Notes on a minibinder for a Maricaulis DUF4410 protein

The starting design was a 76-residue minibinder that laid two helices against its target, a DUF4410 domain-containing protein from Maricaulis.

Target sequence: MLRLMTKTFSLAAAAALSLSAGAALAAEPVSIAPIQIGDALAARADEIGEREFDRLKEILRSDLERELAGHLGENGSVLHVTIIDADPNRPTMAALAARPGLSMESFGIGGASLAAELVSSSGATLQTYSYAWRSHTISNAAYASTWSDARRTFNRFAAEIGDSIDTGIADGS

Starting binder: DDDDFFTDDEMDYLDDFKEIVETYKKYQASKDPEEKKKIARPVKYMIKQLLKAIKNNKKLNRLFRKQFSKILADLQ

This is the structural model for those sequences.
Amino acid sequence: MLRLMTKTFSLAAAAALSLSAGAALAAEPVSIAPIQIGDALAARADEIGEREFDRLKEILRSDLERELAGHLGENGSVLHVTIIDADPNRPTMAALAARPGLSMESFGIGGASLAAELVSSSGATLQTYSYAWRSHTISNAAYASTWSDARRTFNRFAAEIGDSIDTGIADGS
Amino acid sequence: DDDDFFTDDEMDYLDDFKEIVETYKKYQASKDPEEKKKIARPVKYMIKQLLKAIKNNKKLNRLFRKQFSKILADLQ
């Protein structure tokens, strides 16, 4: 009896917080935390080069800032973003320096794997996002830059998050 | 008229060209023949790859082909 009322009170408090958070979230600004490099990508630092990680973070942050421009602000929700892994379409400068036998025409299927979590100012997880994409064909790689497919993946991911936030925080849009 | 505007894909090429210029400056500043050789090799490869990748892009070729062909020649 008392344990049931205690559970009901806890559930009612959580439901009340969710209702209040929902209304506040519709008006609450979003900030983007420093983008993180996931363990799988970090383990490839010798292959890819740590300079490239900063480049990838800058590209993804720029895409997110563009897609979230109307929502950006301090003291609200925080978007935590991780680049889980990324594959270049061409060897990086670091890879070319480390492997003298690497072909000048070395093309690859590129892309990225990404995750994010939107956390309210009260610490509640509002939404999670994940997206992974890799090119389906190598034949277009002749026009690729180092990160062409990863950049395409980042663009799609940022647009999905922007659409989610534009339609009022995870109402299934 | 709209040629000064870069697409997202073109911006990625600009980043690659910037890295080449920065690395070439390290090559020019080095006084160690073995270090210069190690720097030059990846720079030559990347220039060749990128000049091929942009060969049908009139804007990028107009902006960069002459400069990077001169760098490539200096590295030979």

The binder's acidic first helix faced target Arg51, Arg55 and Arg151 and the loop around Thr146. Its second helix covered target Met93, Leu96, Ala97 and Met104. All structures here were modeled, so every binding effect is a prediction rather than a measurement.

The first step combined Met11Phe, Asp15Lys and Asp16Glu in the first helix. Met11 had grazed target Arg151, Asp15 had formed a salt bridge with it, and Asp16 had bonded to target Arg55 and Thr146. The set hurt predicted binding and was dropped. No reliable pose emerged. Lysine beside an arginine may have been repelled, though no change was isolated.

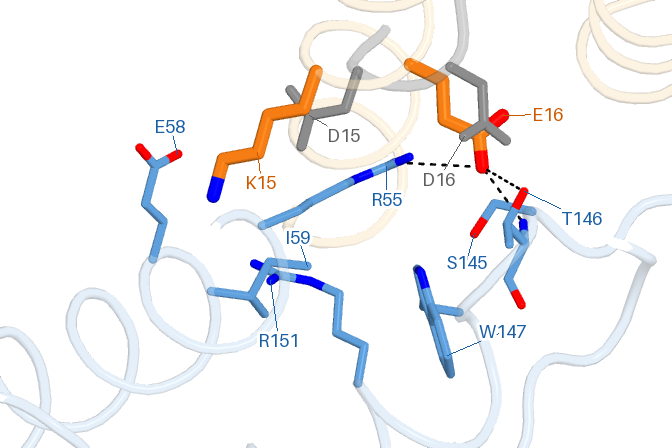
Asp16Glu and Asp15Lys near target Arg55, Thr146 and Arg151, with old side chains gray, new ones orange and target residues blue. Only one of the repeated predictions is pictured each time, with dashes for its possible hydrogen bonds; the text follows the consensus of the predictions, so the two can differ.

Gln49Trp replaced a second-helix glutamine that had rested on target Met104 and hydrogen-bonded to its backbone. As the prediction had it, this was a gain for binding, and the variant became the current lead. Tryptophan gave up the hydrogen bond but lay against target Arg90, Met104, Ala144 and Ser145. Its broad ring probably helped by spanning several loops at once.

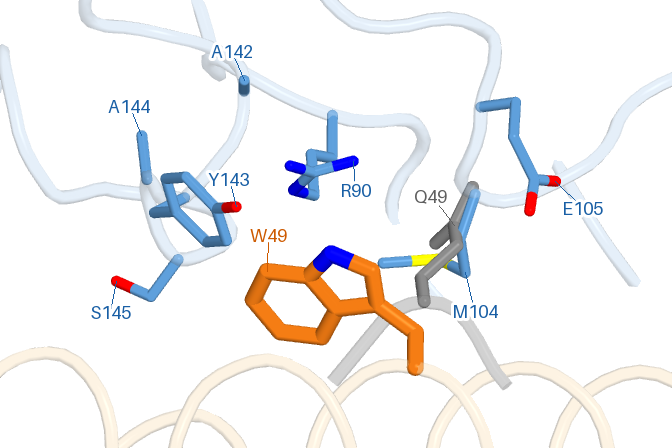
Gln49Trp among target Arg90, Met104, Ala144 and Ser145.

The binder was next changed by Asp8Asn, at a first-helix position that had only brushed target Arg151 and Asn155. What followed for modeled binding was no net effect, and Asp8 stayed. Asparagine made the same faint contacts, suggesting that this charge mattered little.

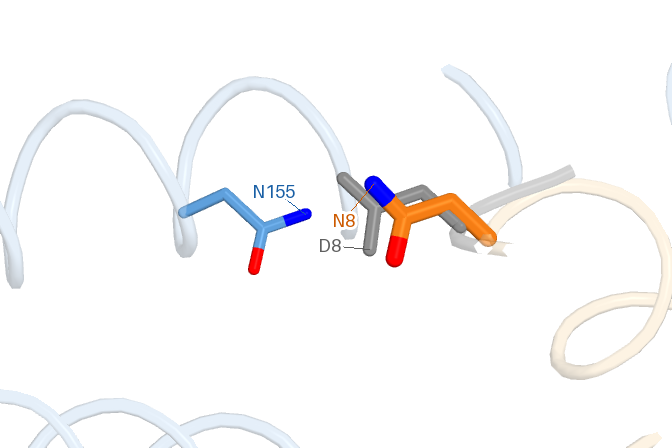
Asp8Asn beside target Asn155.

Consider Arg41Ile, Trp49Gln and Ala53Tyr, made together in the second helix. Arg41 had hydrogen-bonded to the target backbone at Leu96, Pro100 and Leu102, Trp49 had spanned the loops, and Ala53 had lacked a steady partner. Predicted binding worsened greatly, and the set was discarded. The variant could not be placed with confidence. Since the starting design had docked with Gln49, the other changes probably added to the cost of losing the ring.

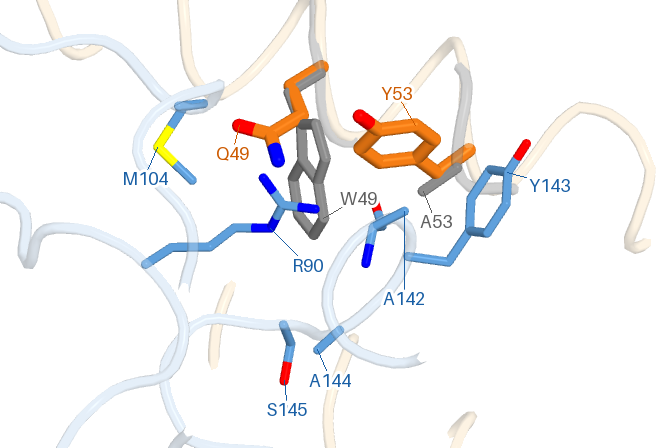
Trp49Gln and Ala53Tyr, laid onto the earlier pose, near target Arg90, Met104 and Tyr143.

Let's talk about Thr23Ile, Pro42Ala and Val43Leu. All three original residues had touched target Met93. From the first helix, Thr23 had also hydrogen-bonded to target Arg51, while from the second, Pro42 had met target Leu96 and Ala97. The changes hurt computed binding and were not kept. With no dependable pose to inspect, a disturbed fit around target Met93 was only a plausible explanation.

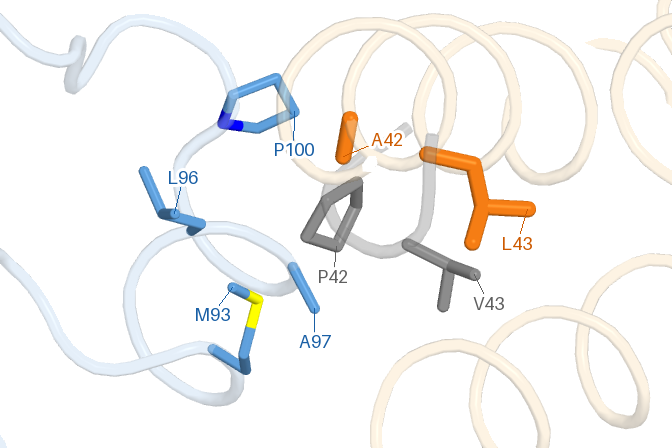
Pro42Ala and Val43Leu near target Met93, Leu96 and Ala97.

Met46Phe altered a second-helix residue that had leaned on target Met93 and Met104. By the prediction, it was a non-event for binding, so Met46 remained. Phenylalanine reached both methionines, although binder Glu19 lost its salt bridge to target Arg55. This nonpolar patch apparently had room for a flat ring.

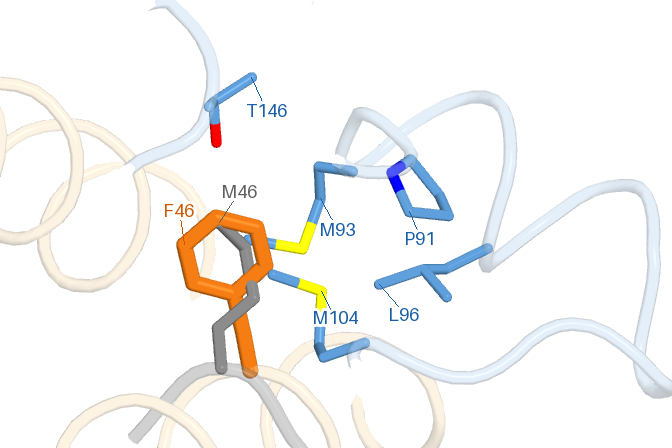
Met46Phe with target Met93, Leu96 and Met104.

The binder was then changed by Ala53Ser, at a second-helix site with no lasting target contact. No net effect on predicted binding followed, and the current lead stood. Serine found no partner either, which likely explained the indifference. Elsewhere, binder Asp15 gained packing against target Arg55, and binder Arg41 lost its hydrogen bond to target Pro100.

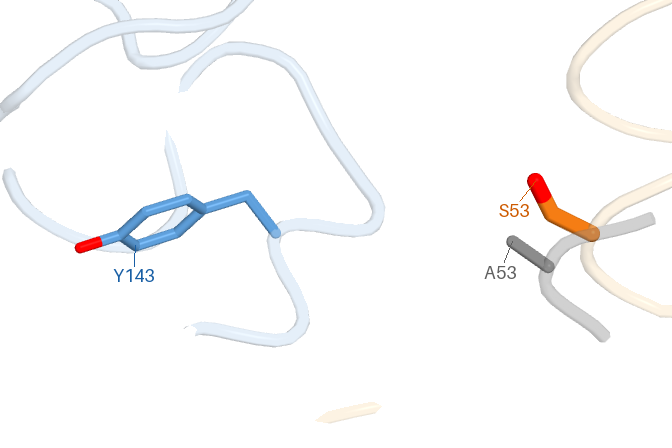
Ala53Ser near target Tyr143.

Consider Met46Leu, again at the residue lying against target Met93 and Met104. It worsened modeled binding and was set aside. No trustworthy pose was found. Because phenylalanine had been tolerated, shape seemed a likelier cause than bulk: leucine is nonpolar too, but it is branched and has less reach.

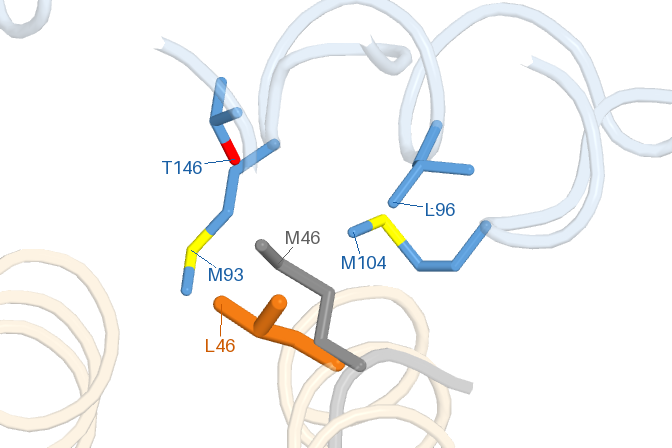
Met46Leu near target Met93, Leu96 and Met104.

Let's turn to Glu19Tyr in the first helix. The glutamate had formed salt bridges with target Arg51 and Arg55 and touched Met93, but sat near the target's negatively charged Glu52. The change helped predicted binding greatly and entered the current lead. Tyrosine packed against all four residues and hydrogen-bonded to Glu52, while binder Lys26 settled against target Arg51. The ring probably relieved charge repulsion while covering the nonpolar stems of these long side chains.

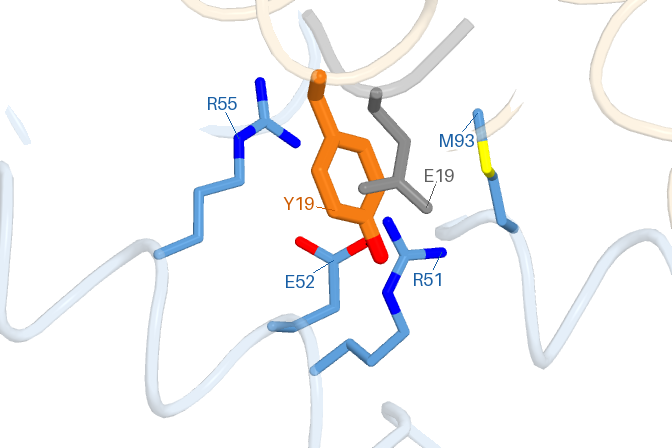
Glu19Tyr among target Arg51, Glu52, Arg55 and Met93.

Pro42Met replaced the second-helix proline that had sat against target Met93 and Leu96. As modeled, it was a large loss for binding, and Pro42 was retained. Methionine met target Ala97 instead, and the binder shifted, breaking hydrogen bonds from its Asp12 and Tyr13 to target Ser148 and Tyr143. The compact proline seemed to allow a close seating that the longer side chain did not.

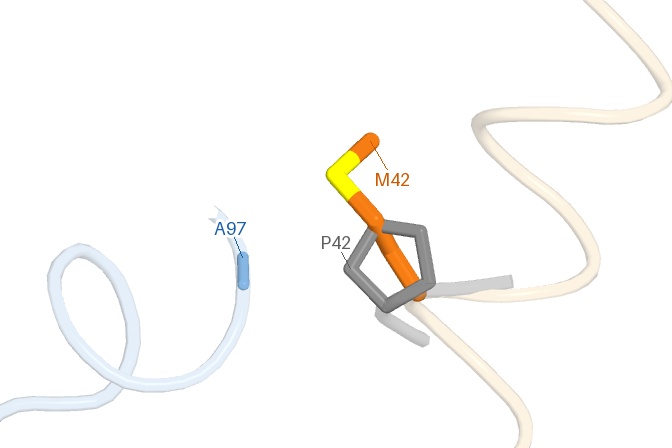
Pro42Met beside target Ala97, with the earlier binder laid onto the variant's pose.

The binder was changed by Asp9Glu, at a first-helix position with no consistent target contact. What followed was an enhancement of predicted binding, and Glu9 joined the current lead. The longer side chain only skimmed target Tyr143, so the contacts did not explain the gain.

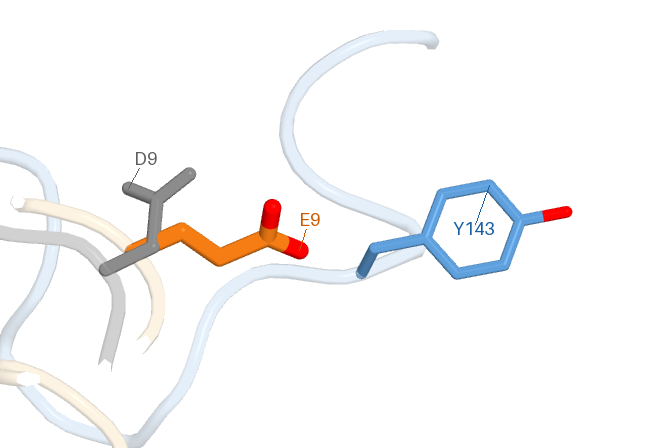
Asp9Glu near target Tyr143.

Consider the combination of Asp8Leu, Pro42Leu and Met46Glu. By then Asp8 had paired with target Arg152, while Pro42 and Met46 had together covered target Met93, Leu96 and Met104. Computed binding worsened sharply, and none of the changes was kept. The pose was uncertain. A charge pressed into the nonpolar patch, crowding at binder position 42 and the lost salt bridge could each have contributed.

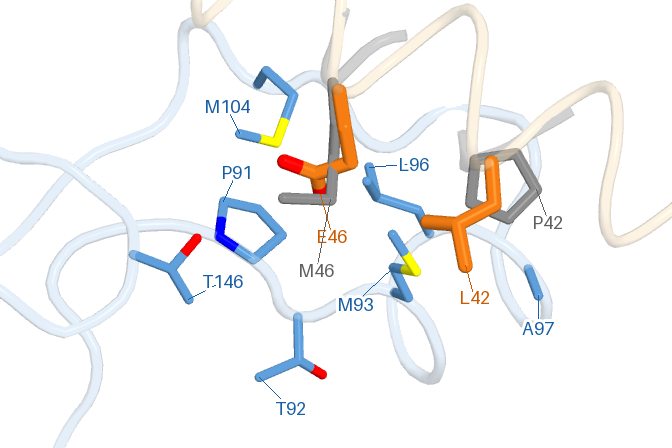
Met46Glu and Pro42Leu, laid onto the earlier pose, near target Met93, Leu96 and Met104.

Let's talk about Met46Ala, which shortened the side chain touching target Met93 and Met104. It hurt predicted binding, so methionine stayed. Alanine still met target Met93 but no longer reached Met104, and binder Thr23 lost its contact with Met93. Position 46 appeared to need the reach and shape to join both target methionines, as methionine and phenylalanine had done.

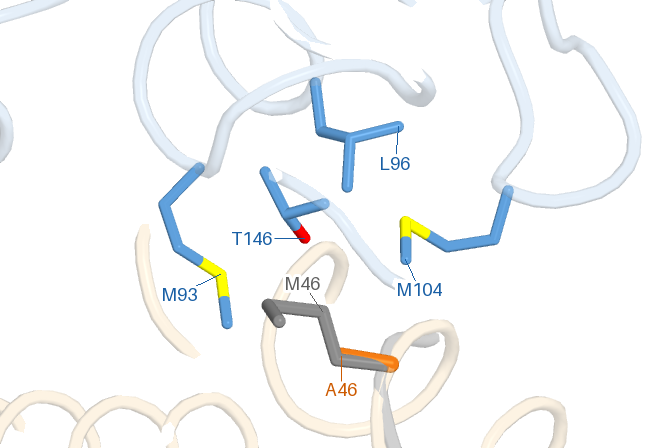
Met46Ala with target Met93, Leu96 and Met104.

The next step combined Tyr19Phe, Lys38Leu and Asn57Tyr. Tyr19 had lain against target Arg51, Glu52, Arg55 and Met93, with a hydrogen bond to Glu52. Lys38 in the second helix had grazed target Ala97, and Asn57 in a binder loop had made no steady contact. As I read the prediction, the set was a gain for binding, and all three entered the current lead. Phenylalanine kept the packing without the hydrogen bond, suggesting that the hydroxyl was dispensable. Leu38 and Tyr57 added no contacts, and binder Asp8 lost its salt bridge, so the source of the gain remained unclear.

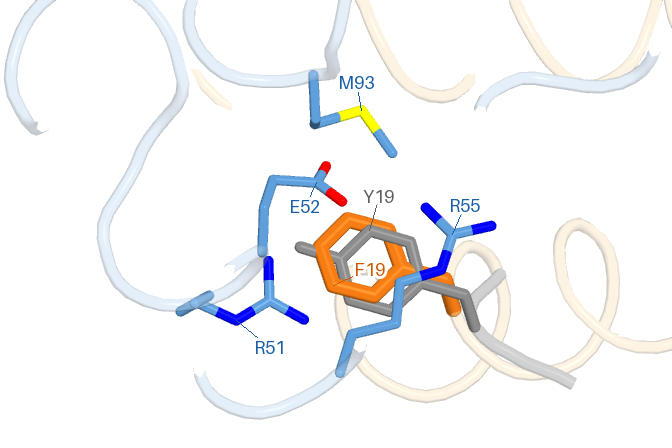
Tyr19Phe among target Arg51, Glu52, Arg55 and Met93.

The binder was then changed by Asp15Asn, Thr23Ser and Trp49Phe. Asp15 had paired with target Arg55 and touched Ile59, Thr23 had engaged target Arg51 and Met93, and Trp49 had covered target Arg90, Met104 and Ala144. Severe impairment of modeled binding followed, and the current lead was unchanged. Asn15 touched Arg55 without a salt bridge, Ser23 scarcely reached Met93, and Phe49 kept only Arg90. Each change gave up charge or surface, so the cost may have been shared.

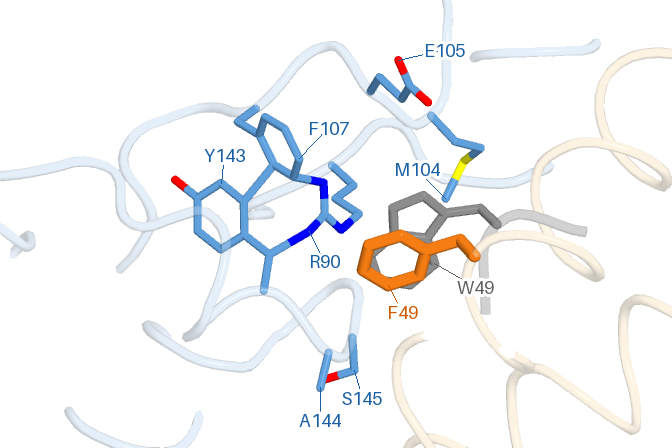
Trp49Phe near target Arg90, Met104 and Ala144.

Consider Asp15Asn alongside Asp16Glu and Arg41His. Both aspartates had formed salt bridges with target Arg55, Asp16 had also bonded to the side chain and backbone of target Thr146, and Arg41 had held the backbone of target Pro100. Predicted binding became far worse, and the set was dropped. Both salt bridges disappeared, and Glu16 kept only the side-chain bond to Thr146. His41 still bonded to the target backbone, so the disrupted aspartate pair was the likelier cause, though it was not tested separately.

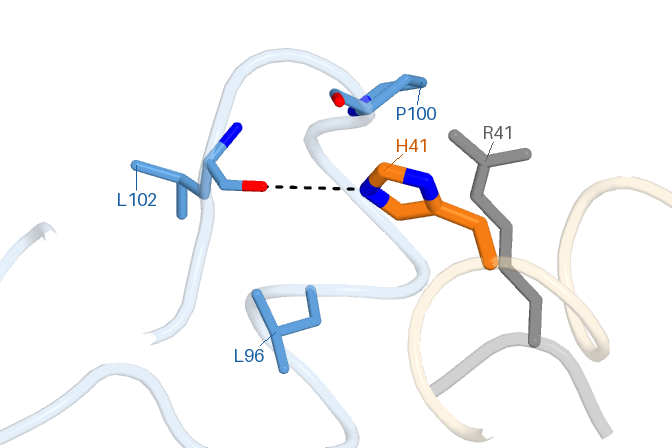
Arg41His near target Leu96, Pro100 and Leu102.

The best design carried Asp9Glu, Glu19Phe, Lys38Leu, Gln49Trp and Asn57Tyr. Its predicted binding was far better than that of the starting design, and its interface was modeled with confidence.

Final binder: DDDDFFTDEEMDYLDDFKFIVETYKKYQASKDPEEKKLIARPVKYMIKWLLKAIKNYKKLNRLFRKQFSKILADLQ

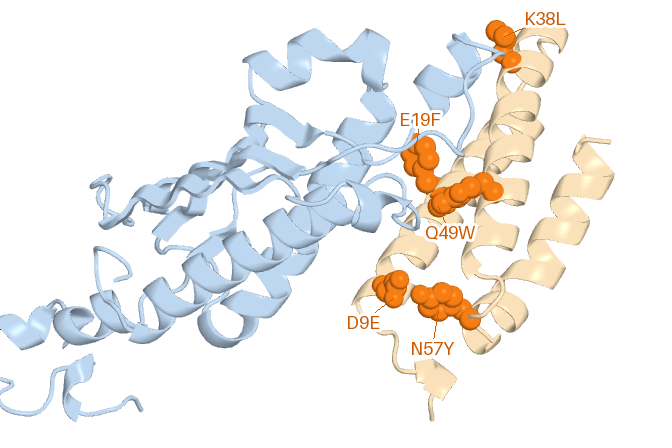
The final complex, with the target pale blue, the binder pale orange and side chains that differ from the start as orange spheres.

Overall, the predictions favored a binder with aromatic rings at two sites: tyrosine or phenylalanine at position 19, against target Arg51, Glu52, Arg55 and Met93, and tryptophan at position 49, across target Arg90, Met104 and Ala144. On the nonpolar patch around target Met93, they favored compact proline at binder position 42 and methionine or phenylalanine at 46. Glutamate was preferred to aspartate at 9, for no evident reason.

They also favored keeping the binder's polar contacts: Asp12 with target Arg151 and Arg152, Asp15 and Asp16 with target Arg55, Thr23 with target Arg51, and Arg41 with the backbone of target Pro100. That evidence was weaker, since Asp12 was never varied and the others changed only in groups. The clearest things to avoid were methionine at binder position 42 and leucine or alanine at 46. Combinations that put a charge at 46, shrank Trp49 or removed the negative charge at 15 were also predicted to bind less well.